Interviewer: The target is translation initiation factor 5A: MDYEVKQIGAGEARKGDTILVDGAPCKITNIDISKTGKHGHAKARIEAVGVLDDKKRIFIASSHDKLEVPLVEKKNAQVLAVTGNHANVMDAETYENFELEIPEELQGQVVEGIQILYWELLGKRIMRQVRAQQ

The starting nanobody is: QVQLQESGGGLVQAGGSLRLSCAASGSFFRILLMGWYRQAPGKEREFVATIDNDGDTWYADSVKGRFTISRDNAKNTVYLQMNSLKPEDTAVYYCAVTLYTSPRYRRAVTYWGQGTQVTVSS

This is the structural model for those sequences.
Amino acid sequence: MDYEVKQIGAGEARKGDTILVDGAPCKITNIDISKTGKHGHAKARIEAVGVLDDKKRIFIASSHDKLEVPLVEKKNAQVLAVTGNHANVMDAETYENFELEIPEELQGQVVEGIQILYWELLGKRIMRQVRAQQ
Amino acid sequence: QVQLQESGGGLVQAGGSLRLSCAASGSFFRILLMGWYRQAPGKEREFVATIDNDGDTWYADSVKGRFTISRDNAKNTVYLQMNSLKPEDTAVYYCAVTLYTSPRYRRAVTYWGQGTQVTVSS
């Protein structure tokens, strides 16, 4: 994987942050700091859900451990056509055409002619929001 | 290939006790974290308790003082002793285990059991 990532300390991580867990981009859904262990080091129990695969991951990090943060680019595209649970879209700046899967929560809201927000991370594109027209 | 087998669920009256067990088997390098989550009908799955390989524990506020998590590393088994049970503890309880699959590439993977029903009658 040749994509850029940043590092943060686990003590800097917050609910809602996007991090890499074993190379998979995940959104932190819960952080629970425990009492320190025998050597006085705080530990965090972190729950995160994969943004690409929806899998829940649970792990422990010391407050001094480094977590990888993927670079996320937020881009706009116009919907050209909808087929089933997929939309053919055109990026608003580059005019590149490509297909995005429509997340279940956006089904029925994605119609030809609207704009959507998508994320680009780790070489993948993910539809995130329907934008208001105009 | 990892399999988790929960046991120990059942029907109990309020104030009673149950002990859940979950044994991990299959092909893996090292267990890092074992724990319990639960899901009541119509609700999202929620955290109950977790224990790591150093023996440090985490508990949901709703179960502190009533539930005790422990593990037997030789048997790759986690236990949840549930005392002073209340009707609101009624749920399907799921075992969750985070482990490395390989010593060379330390990929931490979380596996989930099939669940065991706990029903607490008033």

How does it sit?

Designer: Every structure and outcome here is computed, not measured. Numbering is sequential along each chain. The binder lies across the target's strands, with Leu33 in CDR1 against target Ile58, Phe59 and Ile60. In CDR2, Asp52, Asp54 and Asp56 form salt bridges with target Lys43, beside the binder's Trp58. Framework Tyr37 hydrogen-bonds to target Arg45 and Glu47, while CDR3 reaches target Ile58 and Asp22.

Interviewer: Threonine 98 to serine with arginine 106 to threonine would impair predicted recognition. True?

Designer: True, predicted recognition suffers. Ser98 keeps the hydrogen bond to the backbone of target Ile58, and position 106 loses only a glancing contact with target Asp22. That hardly explains the decline. The starting design remains the running best.

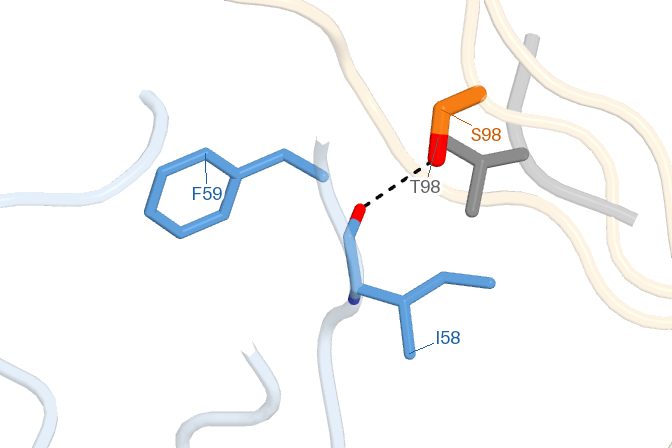
Threonine 98 to serine near target Ile58 and Phe59, with the old side chain gray, the new one orange and target residues blue. Dashes in these pictures mark polar contacts in a single prediction; the text follows the consensus of the predictions, so the two can differ.

Interviewer: True or false: alanine 96 to glutamate, tyrosine 105 to arginine and arginine 107 to histidine would favor predicted binding.

Designer: False; they strongly disfavor it, leaving no reliable pose. Arg107 had a salt bridge to target Asp22 that mostly neutral histidine would struggle to replace, and Glu96 puts charge near hydrophobic target Ile58. Either could matter, as could changing Tyr105, despite its lack of stable contact.

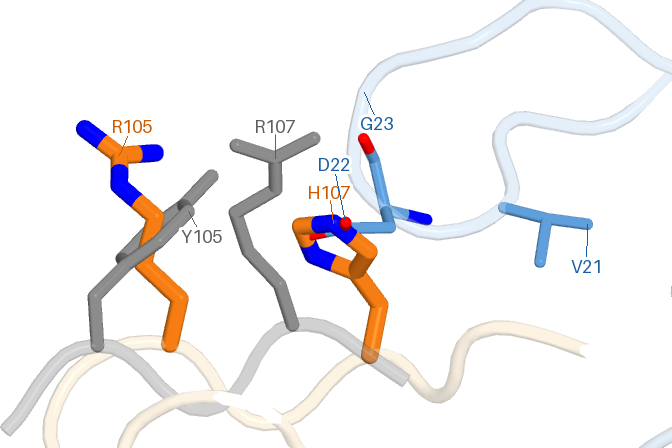
Arginine 107 to histidine and tyrosine 105 to arginine, laid onto the earlier pose near target Val21, Asp22 and Gly23.

Interviewer: Is the variant with serine 102 to glycine, arginine 106 to threonine and valine 109 to lysine a predicted improvement?

Designer: Yes, and it becomes the running best. Lys109 now rests against target Asp22, while Arg107 stops packing there. Thr106 grazes target Asp22 and Gly23, and position 102 stays off the target. Lysine plausibly suits that acidic loop, though no edit is isolated.

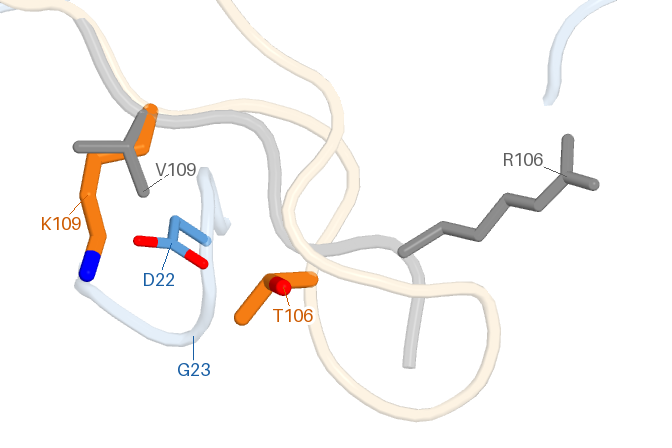
Arginine 106 to threonine and valine 109 to lysine near target Asp22 and Gly23, with the old binder laid onto the new pose.

Interviewer: Tryptophan 58 to phenylalanine with threonine 106 to glutamate would impair predicted recognition. True?

Designer: True, severely, and no dependable pose emerges. Trp58 covers target Asp32, Ser34, Lys43, Arg45 and Ile60, and hydrogen-bonds to the Asp32 backbone. Phenylalanine is smaller and lacks the ring NH. Glu106 may also repel target Asp22.

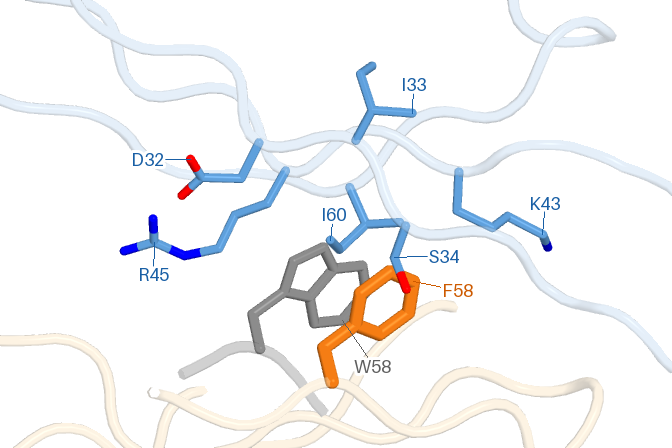
Tryptophan 58 to phenylalanine among target Asp32, Ser34, Lys43, Arg45 and Ile60.

Interviewer: True or false: threonine 50 to tyrosine with aspartate 56 to glutamate would favor predicted binding.

Designer: False; it falls sharply, and the binder's placement becomes uncertain. Thr50 sits against target Arg45, where a large ring may not fit. Glu56 keeps the charge Asp56 offered target Lys43, so crowding seems the likelier cause.

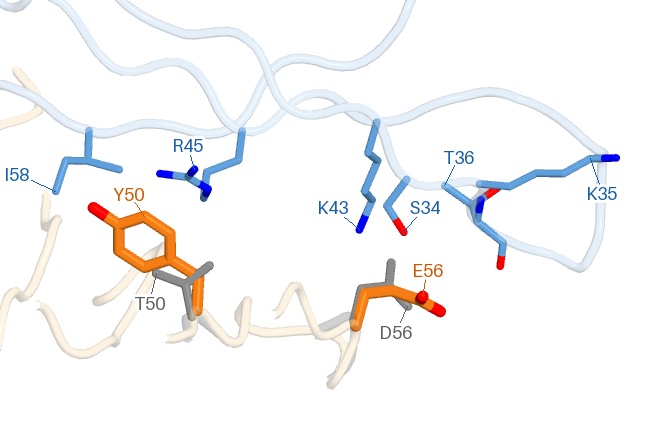
Threonine 50 to tyrosine and aspartate 56 to glutamate, laid onto the earlier pose near target Lys43 and Arg45.

Interviewer: Does leucine 32 to asparagine with arginine 104 to serine improve on the running best?

Designer: Yes, predicted binding improves, and both edits carry forward. Leu32 packed only on target Phe59. Asn32 keeps that, reaches target Ile60 and hydrogen-bonds to its backbone, as an amide can along a strand's edge. Neither residue at 104 holds a contact. Meanwhile, binder Thr106 gains packing on target Glu68, and Thr110 loses it on target Ile58. The new bond is a plausible contributor.

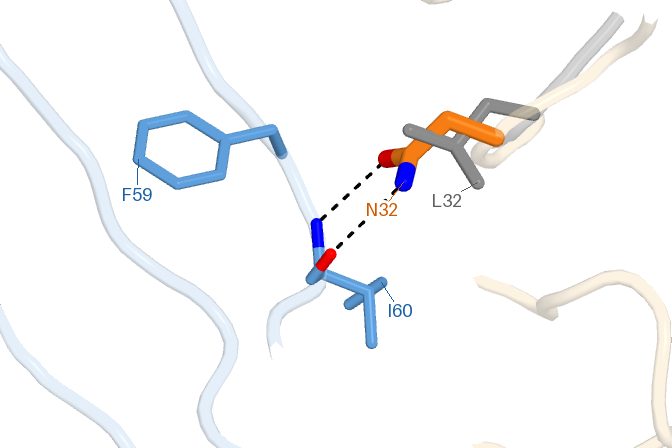
Leucine 32 to asparagine beside target Phe59 and Ile60.

Interviewer: Tyrosine 105 to proline with alanine 108 to valine would impair predicted recognition. True?

Designer: Not true; it improves, giving a new running best. Tyr105 had come to lie on target Phe59, Asp65, Lys66 and Leu67, bonding to the Lys66 backbone. Pro105 retains only Asp65. However, Val108 packs on target Phe59, where Ala108 merely brushed target Val21 and Asp22. Binder Thr101 gains a hydrogen bond to target Asp22, and Thr106 moves from target Glu68 to Leu67. Proline may reshape the loop while valine covers the aromatic ring.

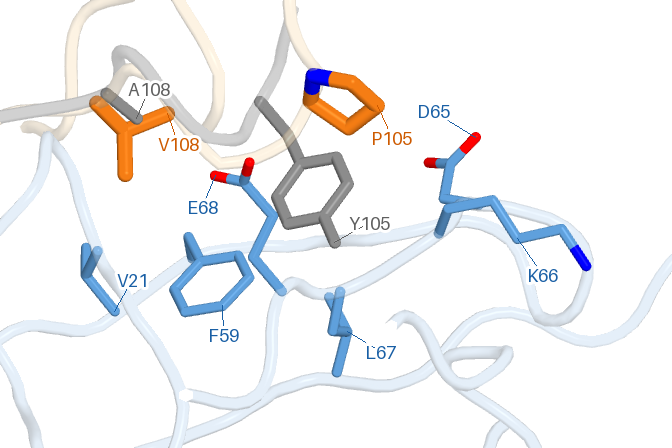
Tyrosine 105 to proline and alanine 108 to valine near target Phe59, Asp65, Lys66 and Leu67.

Interviewer: True or false: leucine 33 to proline with threonine 98 to serine would favor predicted binding.

Designer: False; it is essentially unaffected, so neither is kept. Pro33 still covers target Ile58, Phe59 and Ile60. Ser98 keeps its bond to target Ile58 but loses threonine's packing, and binder Asn32 loses its contacts. Gains elsewhere, including a salt bridge from binder Lys109 to target Asp22, may compensate.

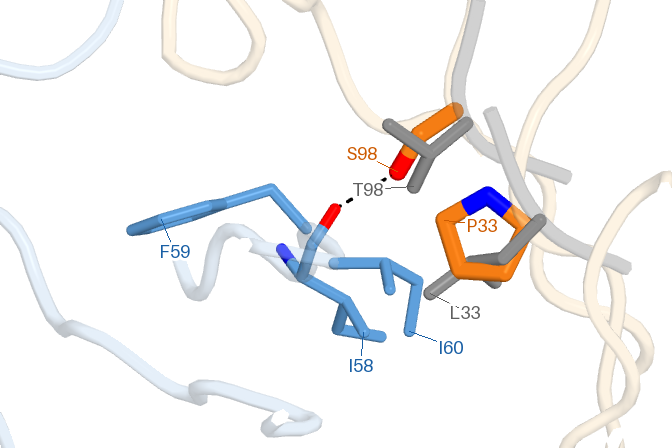
Leucine 33 to proline and threonine 98 to serine against target Ile58, Phe59 and Ile60.

Interviewer: Is the variant with aspartate 56 to asparagine and threonine 101 to tyrosine a predicted improvement?

Designer: No, it's on par and isn't kept. Neutral Asn56 gives up the salt bridge to target Lys43, and Tyr101 loses the hydrogen bond to target Asp22. Both look dispensable, the first perhaps because binder Asp52 and Asp54 remain beside that lysine.

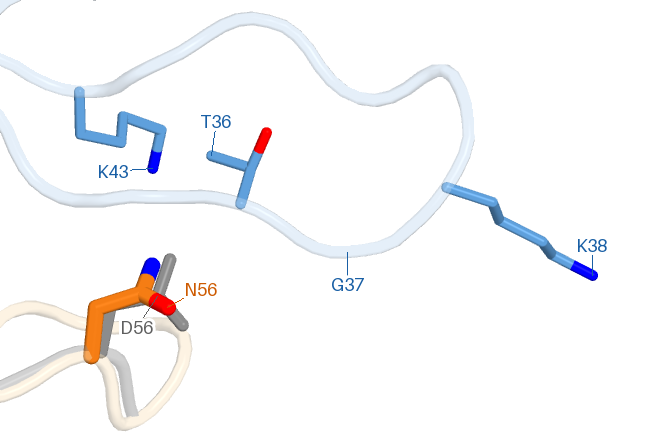
Aspartate 56 to asparagine near target Thr36, Lys38 and Lys43.

Interviewer: Aspartate 54 to glycine with threonine 110 to phenylalanine would impair predicted recognition. True?

Designer: True, by a wide margin. Gly54 loses the salt bridge to target Lys43. Phe110 packs on target Ile58 but forfeits threonine's hydrogen bond to its backbone. Binder Tyr37 and Thr106 also lose some packing. Added hydrophobic bulk apparently cannot offset these losses, though which matters most is unclear.

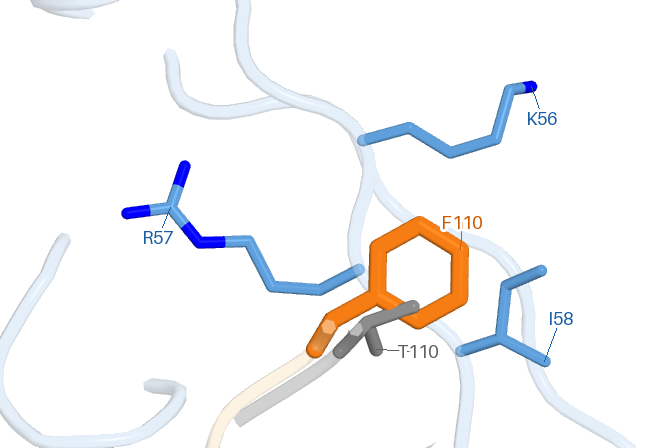
Threonine 110 to phenylalanine beside target Lys56, Arg57 and Ile58.

Interviewer: True or false: threonine 98 to aspartate with proline 105 to leucine would favor predicted binding.

Designer: False; it drops steeply, with no credible pose. Thr98 bonds to the backbone of target Ile58 and packs on Ile58 and Phe59, an awkward place to bury a charge. Leu105 could also disturb the loop where proline met target Asp65.

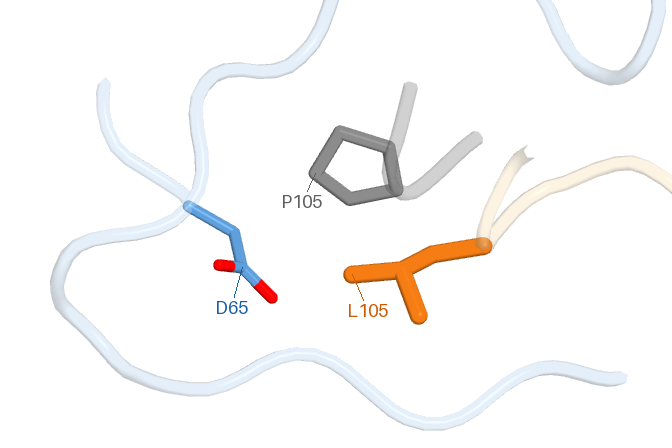
Proline 105 to leucine beside target Asp65.

Interviewer: Does asparagine 32 to arginine with proline 105 to valine improve on the running best?

Designer: No, the prediction is level, so neither stays. Arg32 still touches target Ile60, but loses the backbone bond and brings positive charge near target Lys43. Val105 packs on target Asp65 as proline did. The contacts don't explain the tolerance, but neither Asn32 nor Pro105 appears essential.

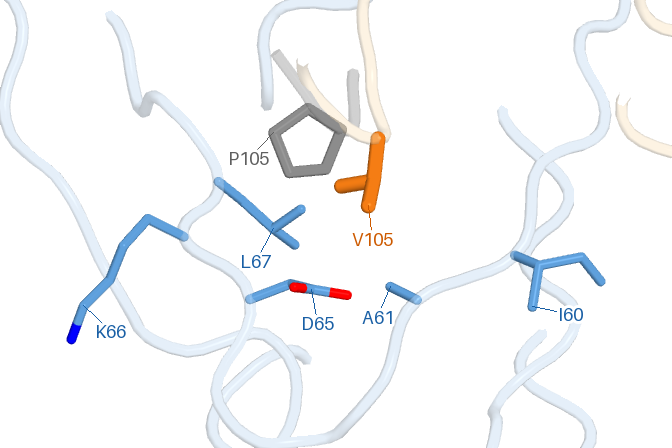
Proline 105 to valine near target Asp65, Lys66 and Leu67.

Interviewer: Aspartate 52 to glutamate with arginine 107 to tryptophan would impair predicted recognition. True?

Designer: Not true; it stays steady, as does the running best. The longer Glu52 keeps the salt bridge to target Lys43 and adds packing on Lys43 and Ile60, though binder Thr50 loses contact with target Arg45. Trp107 lies against target Asp22, like arginine, and also Gly23, suggesting charge is optional there in this design.

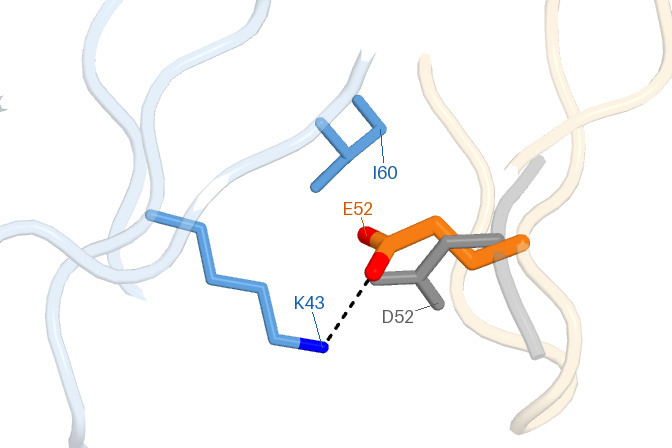
Aspartate 52 to glutamate beside target Lys43 and Ile60.

Interviewer: True or false: aspartate 56 to glutamate with arginine 107 to methionine would favor predicted binding.

Designer: False; it hardly changes, and neither is adopted. Glu56 preserves the salt bridge to target Lys43 and reaches target Thr36, while Met107 only skims target Asp22. Tolerating Glu56 here points toward Tyr50 as the earlier problem, although the surrounding design differs.

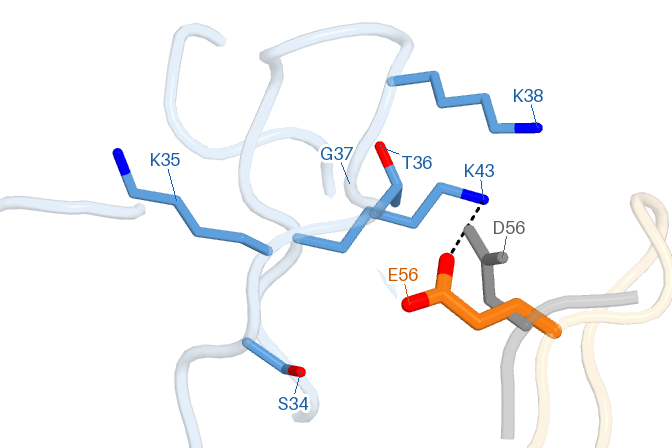
Aspartate 56 to glutamate near target Thr36, Lys38 and Lys43.

Interviewer: Is the variant with aspartate 52 to glutamate and alanine 96 to glycine a predicted improvement?

Designer: No, it's comparable and is set aside. Glu52 again pairs with target Lys43 and touches Ile60, while Gly96 loses only alanine's faint contact with target Ile58. Either acid seems to serve at 52.

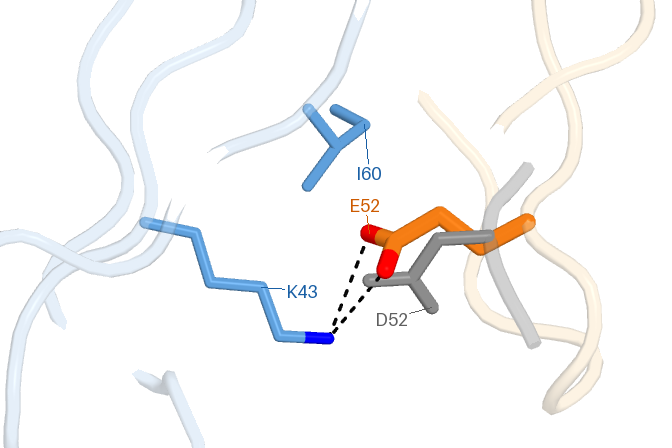
Aspartate 52 to glutamate next to target Lys43 and Ile60.

Interviewer: Which design is best overall?

Designer: The one carrying Asn32, Gly102, Ser104, Pro105, Thr106, Val108 and Lys109: QVQLQESGGGLVQAGGSLRLSCAASGSFFRINLMGWYRQAPGKEREFVATIDNDGDTWYADSVKGRFTISRDNAKNTVYLQMNSLKPEDTAVYYCAVTLYTGPSPTRVKTYWGQGTQVTVSS

It is predicted to bind far better than the start, with moderate confidence in its interface.

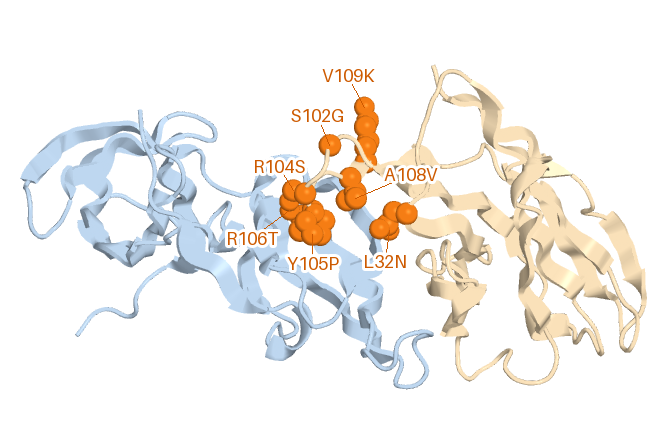
The whole final complex, with the target pale blue, the binder pale orange and side chains that differ from the start as orange spheres.

Interviewer: What does this target want from a binder?

Designer: The predictions favor covering the target's Ile58–Ile60 strand with modest nonpolar side chains, such as binder Leu33 and Val108, while Thr98, Thr110 and the more replaceable Asn32 hydrogen-bond to its backbone. They favor acids at binder 52, 54 and 56 around target Lys43, though 56 can be neutral. Binder Trp58 supplies broad packing, and Tyr37 bonds to target Arg45 and Glu47. In CDR3, Thr106 makes a backbone-to-backbone bond with target Asp22 and packs on target Phe59 and Leu67, while 101, 105 and 107 allow some variety.

The predictions argue against acids at binder 96, 98 or 106, large rings at 50 or 110, shrinking Trp58 and removing Asp54. Each of those came with other edits, so they are suspected causes rather than isolated ones.